# Editing a nanobody against a head-tail adaptor protein

A leucine lies in the middle of this site, on a strand of a head-tail adaptor protein from the Terrabacteria group. A run of acidic residues follows it, and a nanobody meets the strand with its framework and all three CDR loops.

Target sequence: MGYFTNLLTQRAVLKTVNGSDSDGRPNIIALDEIDCRIEFKHSLTVNSQGQELTSSGRLYTESVVKVDDILEIKDKEFKVINVNPYYPLADSICAVNEVYFA

Starting nanobody: QVQLVESGGGLVQPGGSLRLSCAASGFTFSRYSMNWYRQVPGQGLEWVTSIGRTGYTAYADSVKGRFTVSRDNPKSTVSLQMNSLKPEDTGVYYCMAINKSGGDREHWGQGTQVTVSS

Co-folded model of the target and the binder:
Amino acid sequence: MGYFTNLLTQRAVLKTVNGSDSDGRPNIIALDEIDCRIEFKHSLTVNSQGQELTSSGRLYTESVVKVDDILEIKDKEFKVINVNPYYPLADSICAVNEVYFA
Amino acid sequence: QVQLVESGGGLVQPGGSLRLSCAASGFTFSRYSMNWYRQVPGQGLEWVTSIGRTGYTAYADSVKGRFTVSRDNPKSTVSLQMNSLKPEDTGVYYCMAINKSGGDREHWGQGTQVTVSS
């Protein structure tokens, strides 16, 4: 039971992506519903390659999420552009994921 | 001990209908999202449809309007109603249970054959 368990009261649909089809659309290979906390706020994030990216928002989740996966929130789709581990307090249990989307 | 068993496959004429069922045991069914896939001869594994823990549904474009997914949590089953079947729907259909919370957990069935042929 993690520090964030009672804070992750929202839900999003996670569509796992593996590459693209011939039309350039993402290939969905799995779908799950994830528990999360969502913040819709424009912000900057820096990915592992040092690139500065502008996000439409971010969410926190204990679920496995990868860059290029698709999030559906309130019937709108967003692409995951960055994923960082997050440790809210010094005595936090294992990291939650801080997921940036656009 | 975890088990998913598909049933309801068979031979059907084009334009016909079939209803597939997937019975689950050995895990907390209500905590998993359920996915259907098919293996079409000469092609890779294709995602067909999903139904989430809360009943959220999504469909591949090729089956929208023809297929309907449903789940019955008390009976630990997911069903796939397939209408207006076409020869290109022929394949082995697999159900898969997924829960990405705290890790990747996937459970697969062994599949059921669907053949759409004149």

All structures and binding effects here are computed, and none has been tested by experiment. Numbering runs sequentially along each chain, without an antibody scheme. Each step edits the nanobody that is the running best, initially the starting design.

## Ser33Arg and Lys100Asn

What happens with Ser33Arg in CDR1 and Lys100Asn in CDR3? Predicted affinity falls sharply, and the nanobody has no reliable placement. Ser33 hydrogen bonds to target Asp32 and the Glu33 backbone, while Lys100 lies against target Leu14. Arginine may be too long, or asparagine too short, but the pair cannot be separated.

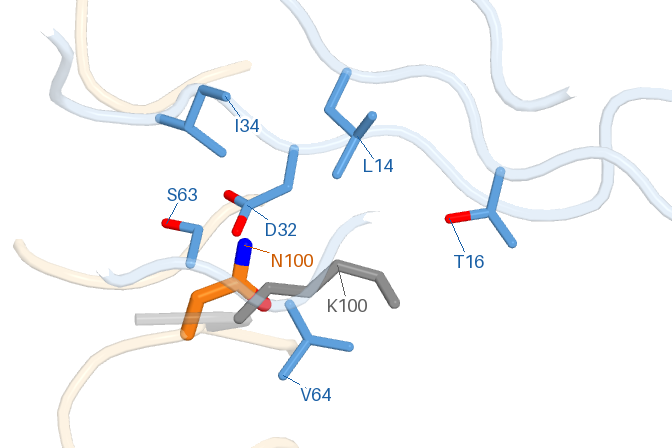
Lys100Asn laid onto the earlier pose near target Leu14, Asp32 and Val64, with the old side chain gray, the new one orange and target residues blue. In every panel, a dashed line is a polar contact in that particular model; the text counts only contacts that most of the models share.

## Ala58Leu

How does Ala58Leu fare in CDR2? Predicted affinity rises, making this the running best. Alanine only grazes target Leu31, the central leucine, whereas Leu58 rests against both Leu31 and Lys15. The longer nonpolar side chain probably covers surface that a methyl group cannot reach.

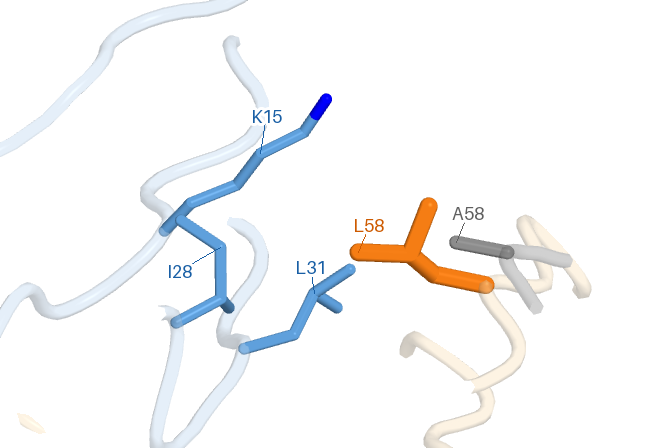
Ala58Leu with target Lys15, Ile28 and Leu31.

## Tyr56Leu

What does Tyr56Leu do nearby in CDR2? The design ranks far lower, and its pose becomes uncertain. Tyr56 sits against target Val13, Leu31 and Glu72 and hydrogen bonds to Glu72. Leucine offers neither a broad ring nor a hydroxyl, and either loss could matter.

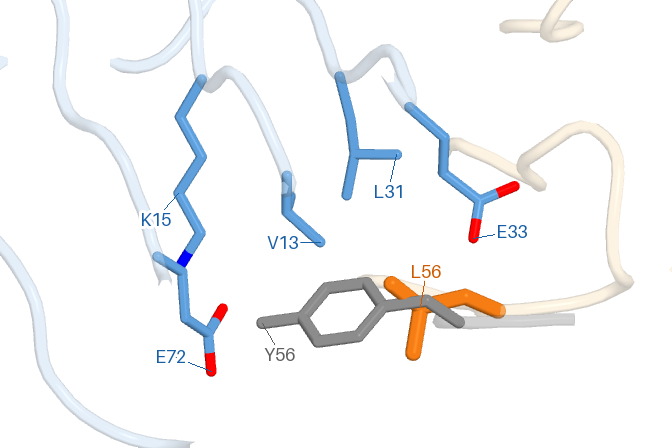
Tyr56Leu with target Val13, Leu31 and Glu72.

## Lys100Tyr

Does Lys100Tyr suit CDR3? This is expected to be a much weaker binder, with no dependable pose. Lys100 lies along target Leu14 and Val64, and its backbone hydrogen bonds to Asp32 and Val64. A rigid ring may not fit where the flexible chain does.

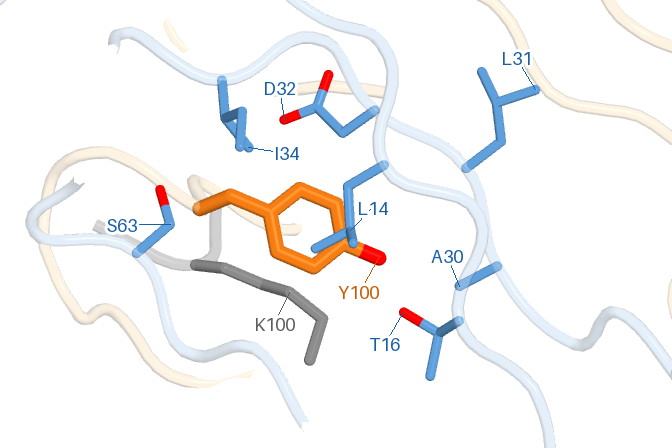
Lys100Tyr with target Leu14, Thr16 and Asp32.

## Arg31Tyr and Tyr56Leu

What if Arg31Tyr in CDR1 accompanies Tyr56Leu? The pair ranks far worse and cannot be placed with confidence. Nanobody Arg31 has no lasting target contact, while Tyr56Leu again removes the hydroxyl that meets target Glu72. That edit suffices for such a drop, so Arg31Tyr's own effect is unknown.

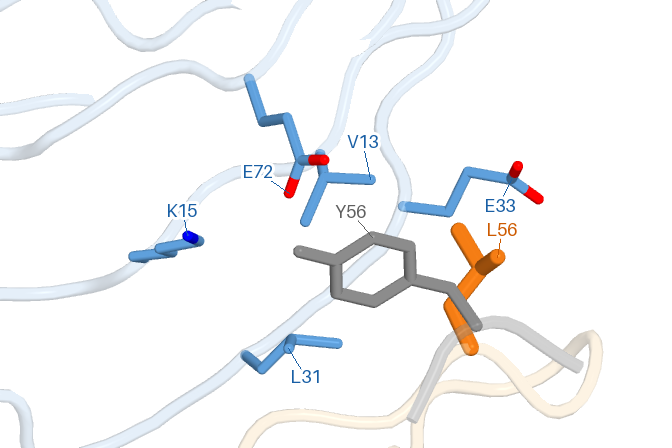
Tyr56Leu with target Val13, Lys15, Leu31 and Glu72.

## Ser33Asn

Can Ser33Asn serve in CDR1? Predicted affinity decreases steeply, leaving the pose unresolved. Serine's hydroxyl reaches target Asp32 and the Glu33 backbone at close range. Asparagine can also form hydrogen bonds, but its amide probably needs more room.

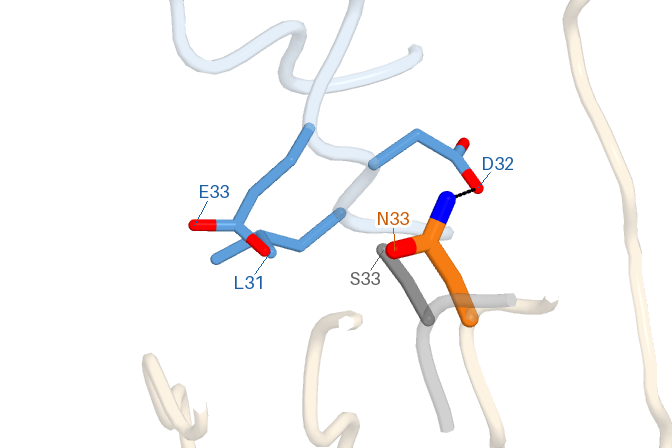
Ser33Asn with target Leu31, Asp32 and Glu33.

## Asn35Gln

How much does Asn35Gln change at the end of CDR1? The design ranks far lower and loses its defined pose. Asn35 hydrogen bonds to the backbone of target Leu31. Glutamine carries the same amide one carbon farther out, which may overshoot a partner held in a strand.

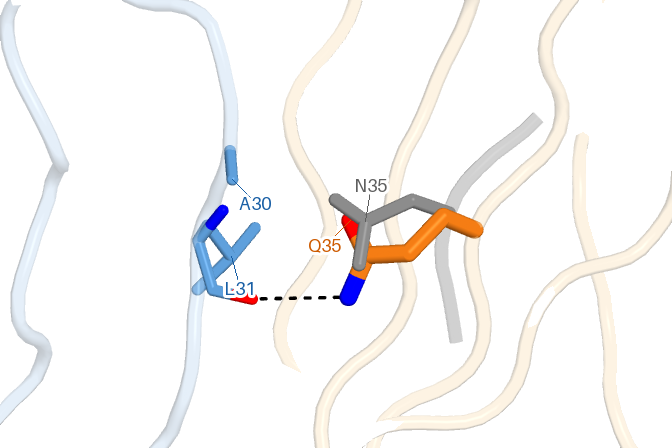
Asn35Gln with target Ala30 and Leu31.

## Ile98Tyr

What comes of Ile98Tyr in CDR3? Predicted affinity falls a long way, and no convincing arrangement emerges. Ile98 nestles against target Asp32. An aromatic ring may crowd that residue, which also takes hydrogen bonds from nanobody Ser33 and Lys100.

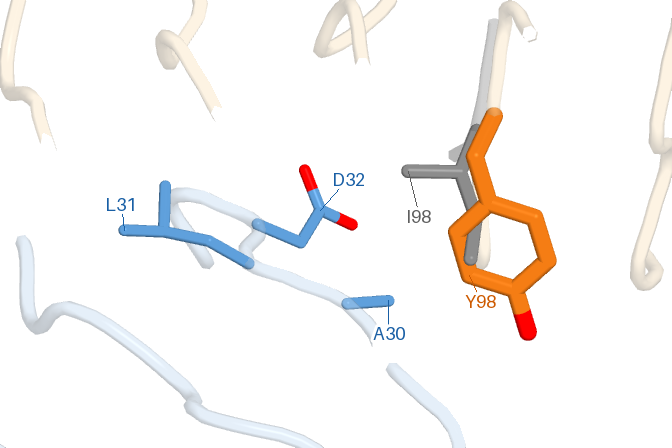
Ile98Tyr with target Ala30, Leu31 and Asp32.

## Gly103Met

What does Gly103Met do farther along CDR3? Predicted affinity is about unchanged, and the running best stays. Glycine and methionine both merely brush target Val64, so the added side chain appears to find little to hold.

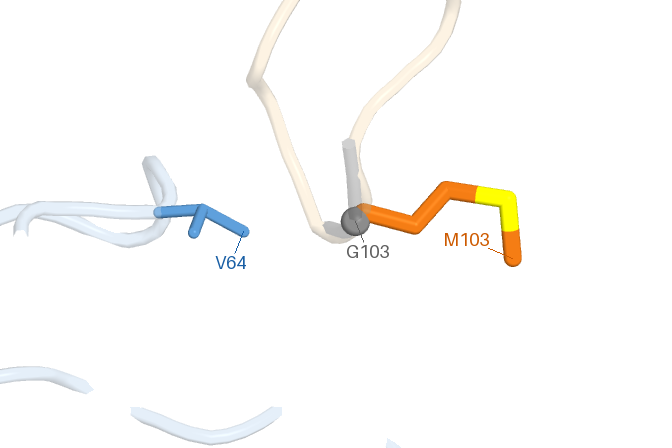
Gly103Met with target Val64.

## Ser50Trp

Where does Ser50Trp in CDR2 lead? The variant ranks far worse, without a trustworthy pose. Ser50 sits directly against target Leu31. Tryptophan can pair well with leucine, but there is probably too little space here.

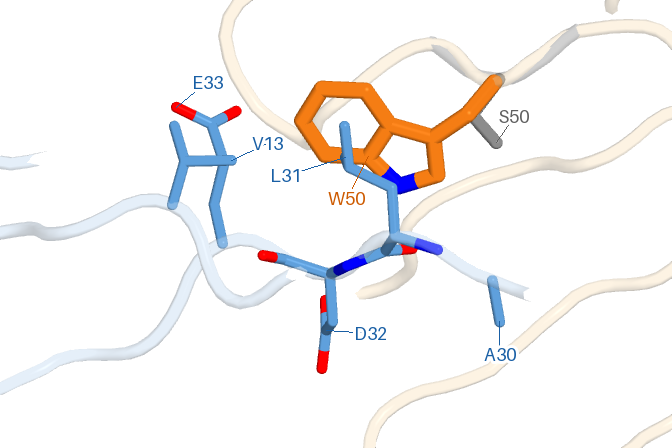
Ser50Trp laid onto the earlier pose near target Ala30, Leu31 and Asp32.

## Gly52Asn

How does CDR2 respond to Gly52Asn? Predicted affinity drops heavily, and the placement becomes unclear. Gly52 only skims target Leu31 and Glu33, so its contacts explain little. Glycine may permit a close approach or a loop shape that lets nanobody Arg53 and Thr54 hydrogen bond to target Glu33.

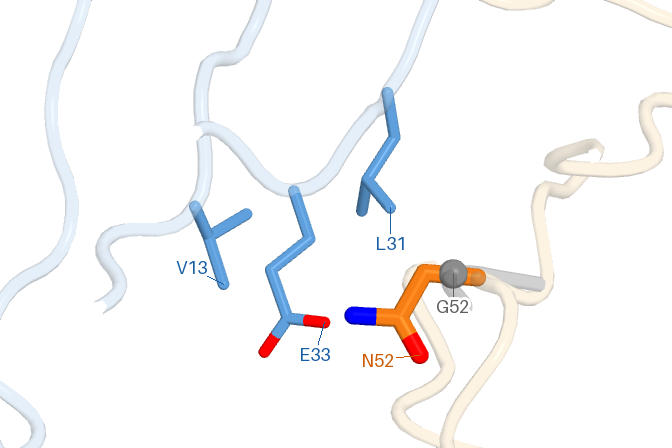
Gly52Asn with target Val13, Leu31 and Glu33.

## Ser33Met and Ser101Thr

What follows from Ser33Met in CDR1 with Ser101Thr in CDR3? The expected result is a much weaker binder, whose pose is unsettled. Methionine adds bulk and removes the hydroxyl that meets target Asp32, while Ser101 has only glancing contact with target Glu62 and Ser63. Ser33Met is the likelier cause, though it is not isolated.

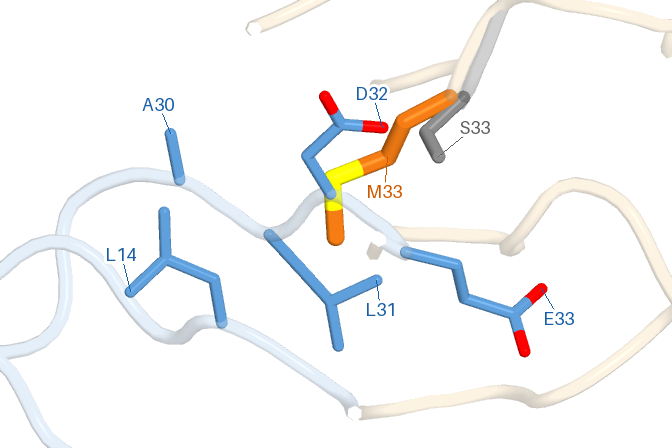
Ser33Met laid onto the earlier pose near target Leu31, Asp32 and Glu33.

## Ser50Thr and Ser101Ala

How do Ser50Thr in CDR2 and Ser101Ala in CDR3 combine? They rank far lower, with no secure placement. Threonine adds a branch where Ser50 meets target Leu31, and alanine removes a hydroxyl near target Glu62 and Ser63. Crowding at position 50 is plausible, but either edit could contribute.

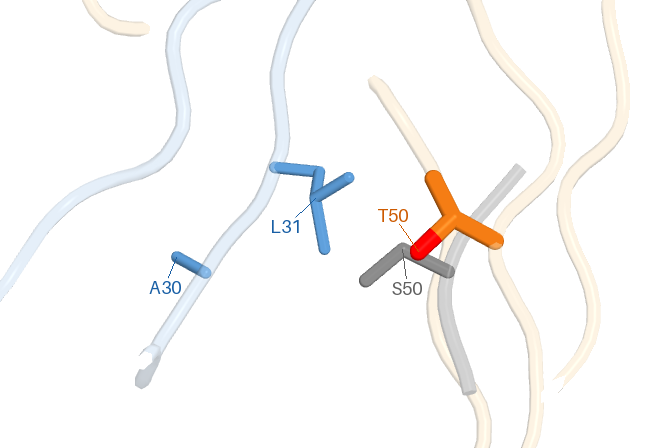
Ser50Thr with target Ala30 and Leu31.

## Ser33Ala

What is the effect of Ser33Ala? Predicted affinity decreases, though the pose survives. Alanine still touches target Asp32 but loses the hydrogen bonds to it and to the Glu33 backbone. A new bond from nanobody Lys100 to target Thr16 does not compensate. Small size seems to preserve the fit, with the hydroxyl adding to it.

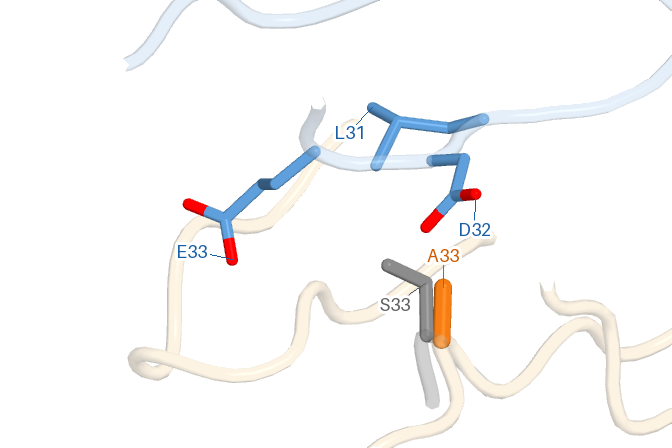
Ser33Ala with target Leu31, Asp32 and Glu33.

## Gly102Tyr

How does Gly102Tyr play out in CDR3? Predicted affinity rises sharply, and this becomes the running best. Glycine's backbone hydrogen bond with target Glu62 disappears, and tyrosine makes no persistent contact. Elsewhere, nanobody Asn35 now packs against target Ala30, and Lys100 against target Asp32. The loop may settle differently, but the contacts do not explain so large a gain.

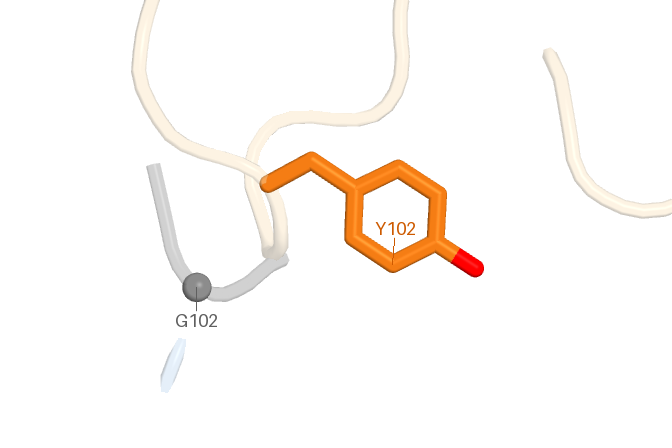
Gly102Tyr with the old binder laid onto the new pose and no target residue close enough to be drawn.

## Ile98Leu and Ser101Lys

What do Ile98Leu and Ser101Lys do together in CDR3? The design ranks higher, and both edits join the running best. Ile98 by now only grazes target Leu31 and Asp32, whereas leucine presses against Asp32. Lys101 replaces serine's faint contacts with salt bridges to target Asp35 and Glu62, a natural match for this acidic patch.

Nanobody Tyr102 also gains a hydrogen bond to the target's Gly2 backbone, Ser33 packs against target Leu31, and Lys100 trades target Ser63 for Val64. Neither edit can take the credit alone.

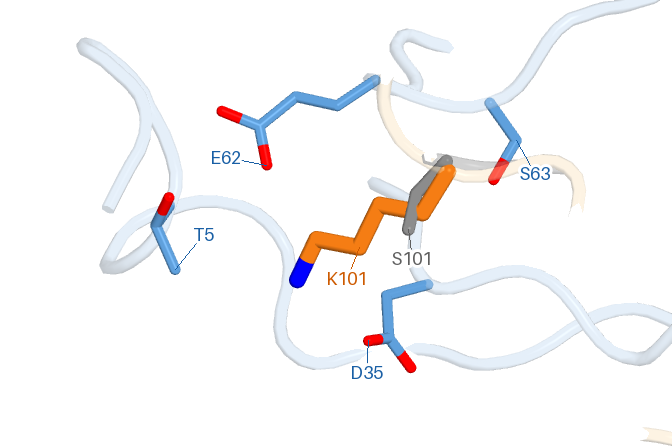
Ser101Lys with target Thr5, Asp35, Glu62 and Ser63.

## Lys100Leu and Glu106Arg

Do Lys100Leu and Glu106Arg in CDR3 shift the ranking? The design ranks about level, so neither is carried forward. Leu100 keeps the backbone bonds and packing with target Asp32 and Val64 but loses Leu14. Neither residue at position 106 holds a steady contact.

Nanobody Leu98 also slips off target Asp32, Asp104 leaves target Val64, and Lys101 loses its bridge to target Glu62. A positive charge at position 100 seems dispensable, although the two edits could offset each other.

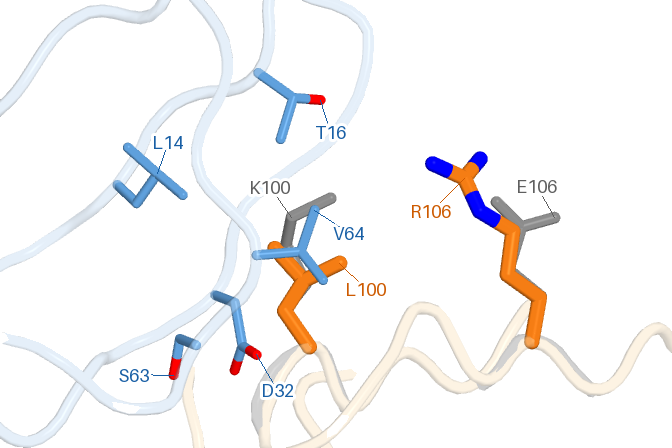
Lys100Leu and Glu106Arg with target Leu14, Asp32 and Val64.

## Ser50Asp

What about Ser50Asp in CDR2? Predicted affinity falls steeply, and the pose is no longer credible. Aspartate would put a larger, charged group against nonpolar target Leu31, near acidic Asp32. The other variants at position 50 are also larger than serine, so size may be the shared problem.

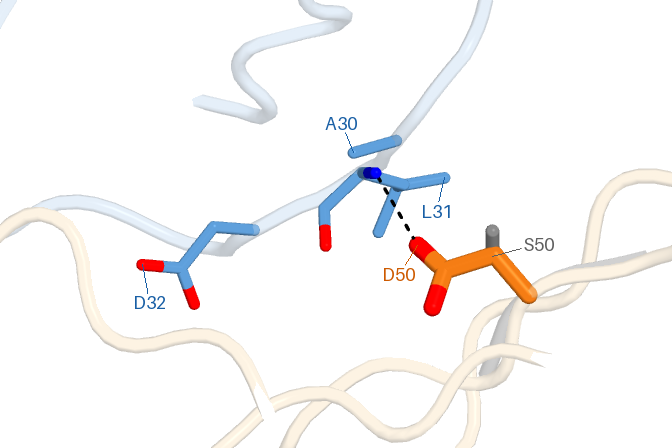
Ser50Asp with target Ala30, Leu31 and Asp32.

## Ser33Tyr

How does Ser33Tyr compare with the running best? It ranks far worse and has no well-defined pose. Ser33 now sits against target Leu31 and Asp32 and hydrogen bonds to Asp32. Tyrosine keeps a hydroxyl but holds it beyond a ring that probably cannot fit.

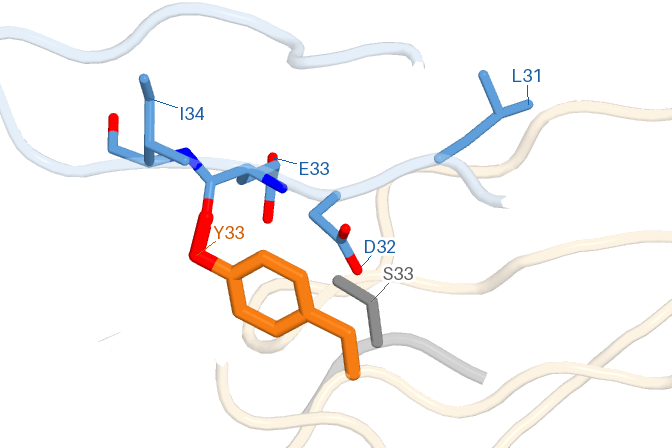
Ser33Tyr with target Leu31, Asp32, Glu33 and Ile34.

## The resulting design

The overall best carries Ala58Leu, Ile98Leu, Ser101Lys and Gly102Tyr. It is expected to be a much stronger binder than the start, and its interface is modelled with confidence.

Final nanobody: QVQLVESGGGLVQPGGSLRLSCAASGFTFSRYSMNWYRQVPGQGLEWVTSIGRTGYTLYADSVKGRFTVSRDNPKSTVSLQMNSLKPEDTGVYYCMALNKKYGDREHWGQGTQVTVSS

In this final model, Tyr102 packs against target Gly2, Glu62 and Cys94 and hydrogen bonds to Thr5, Glu62 and the Gly2 backbone. These contacts are not seen when the edit first enters, so they may not account for its initial gain.

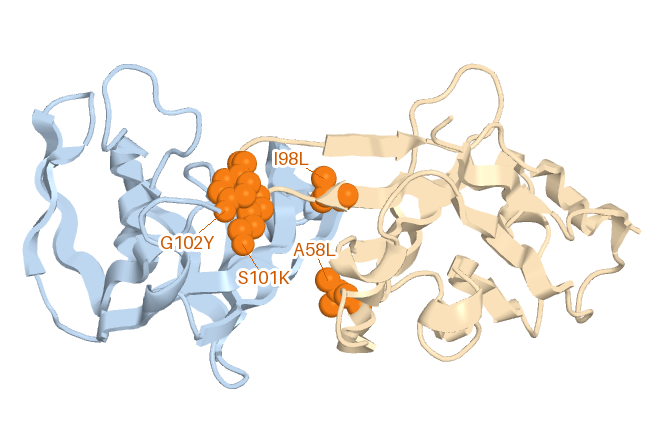
The whole final complex, with the target pale blue, the nanobody pale orange and side chains that differ from the start as orange spheres.

## What this target wants

The predictions favor a close fit along the target strand from Ile28 to Asp35. Facing it, the nanobody does best with small residues at Ser33, Ser50 and Gly52 and a short amide at Asn35. Framework Tyr37 and Trp47 meet target Ile29, while Arg53 and Thr54 hold target Glu33, though these positions are never varied.

Around target Leu31, the predictions favor Tyr56, whose hydroxyl reaches target Glu72, and a longer nonpolar side chain such as Leu58. In CDR3 they favor Tyr102, an aliphatic residue at 98 together with Lys101 facing target Asp35 and Glu62, and a nonaromatic chain at 100 that preserves the backbone bonds.

The edits to avoid, by these predictions, are added bulk at nanobody positions 33, 35, 50 and 52, tyrosine at 98 or 100, loss of the Ser33 hydroxyl, and leucine in place of Tyr56.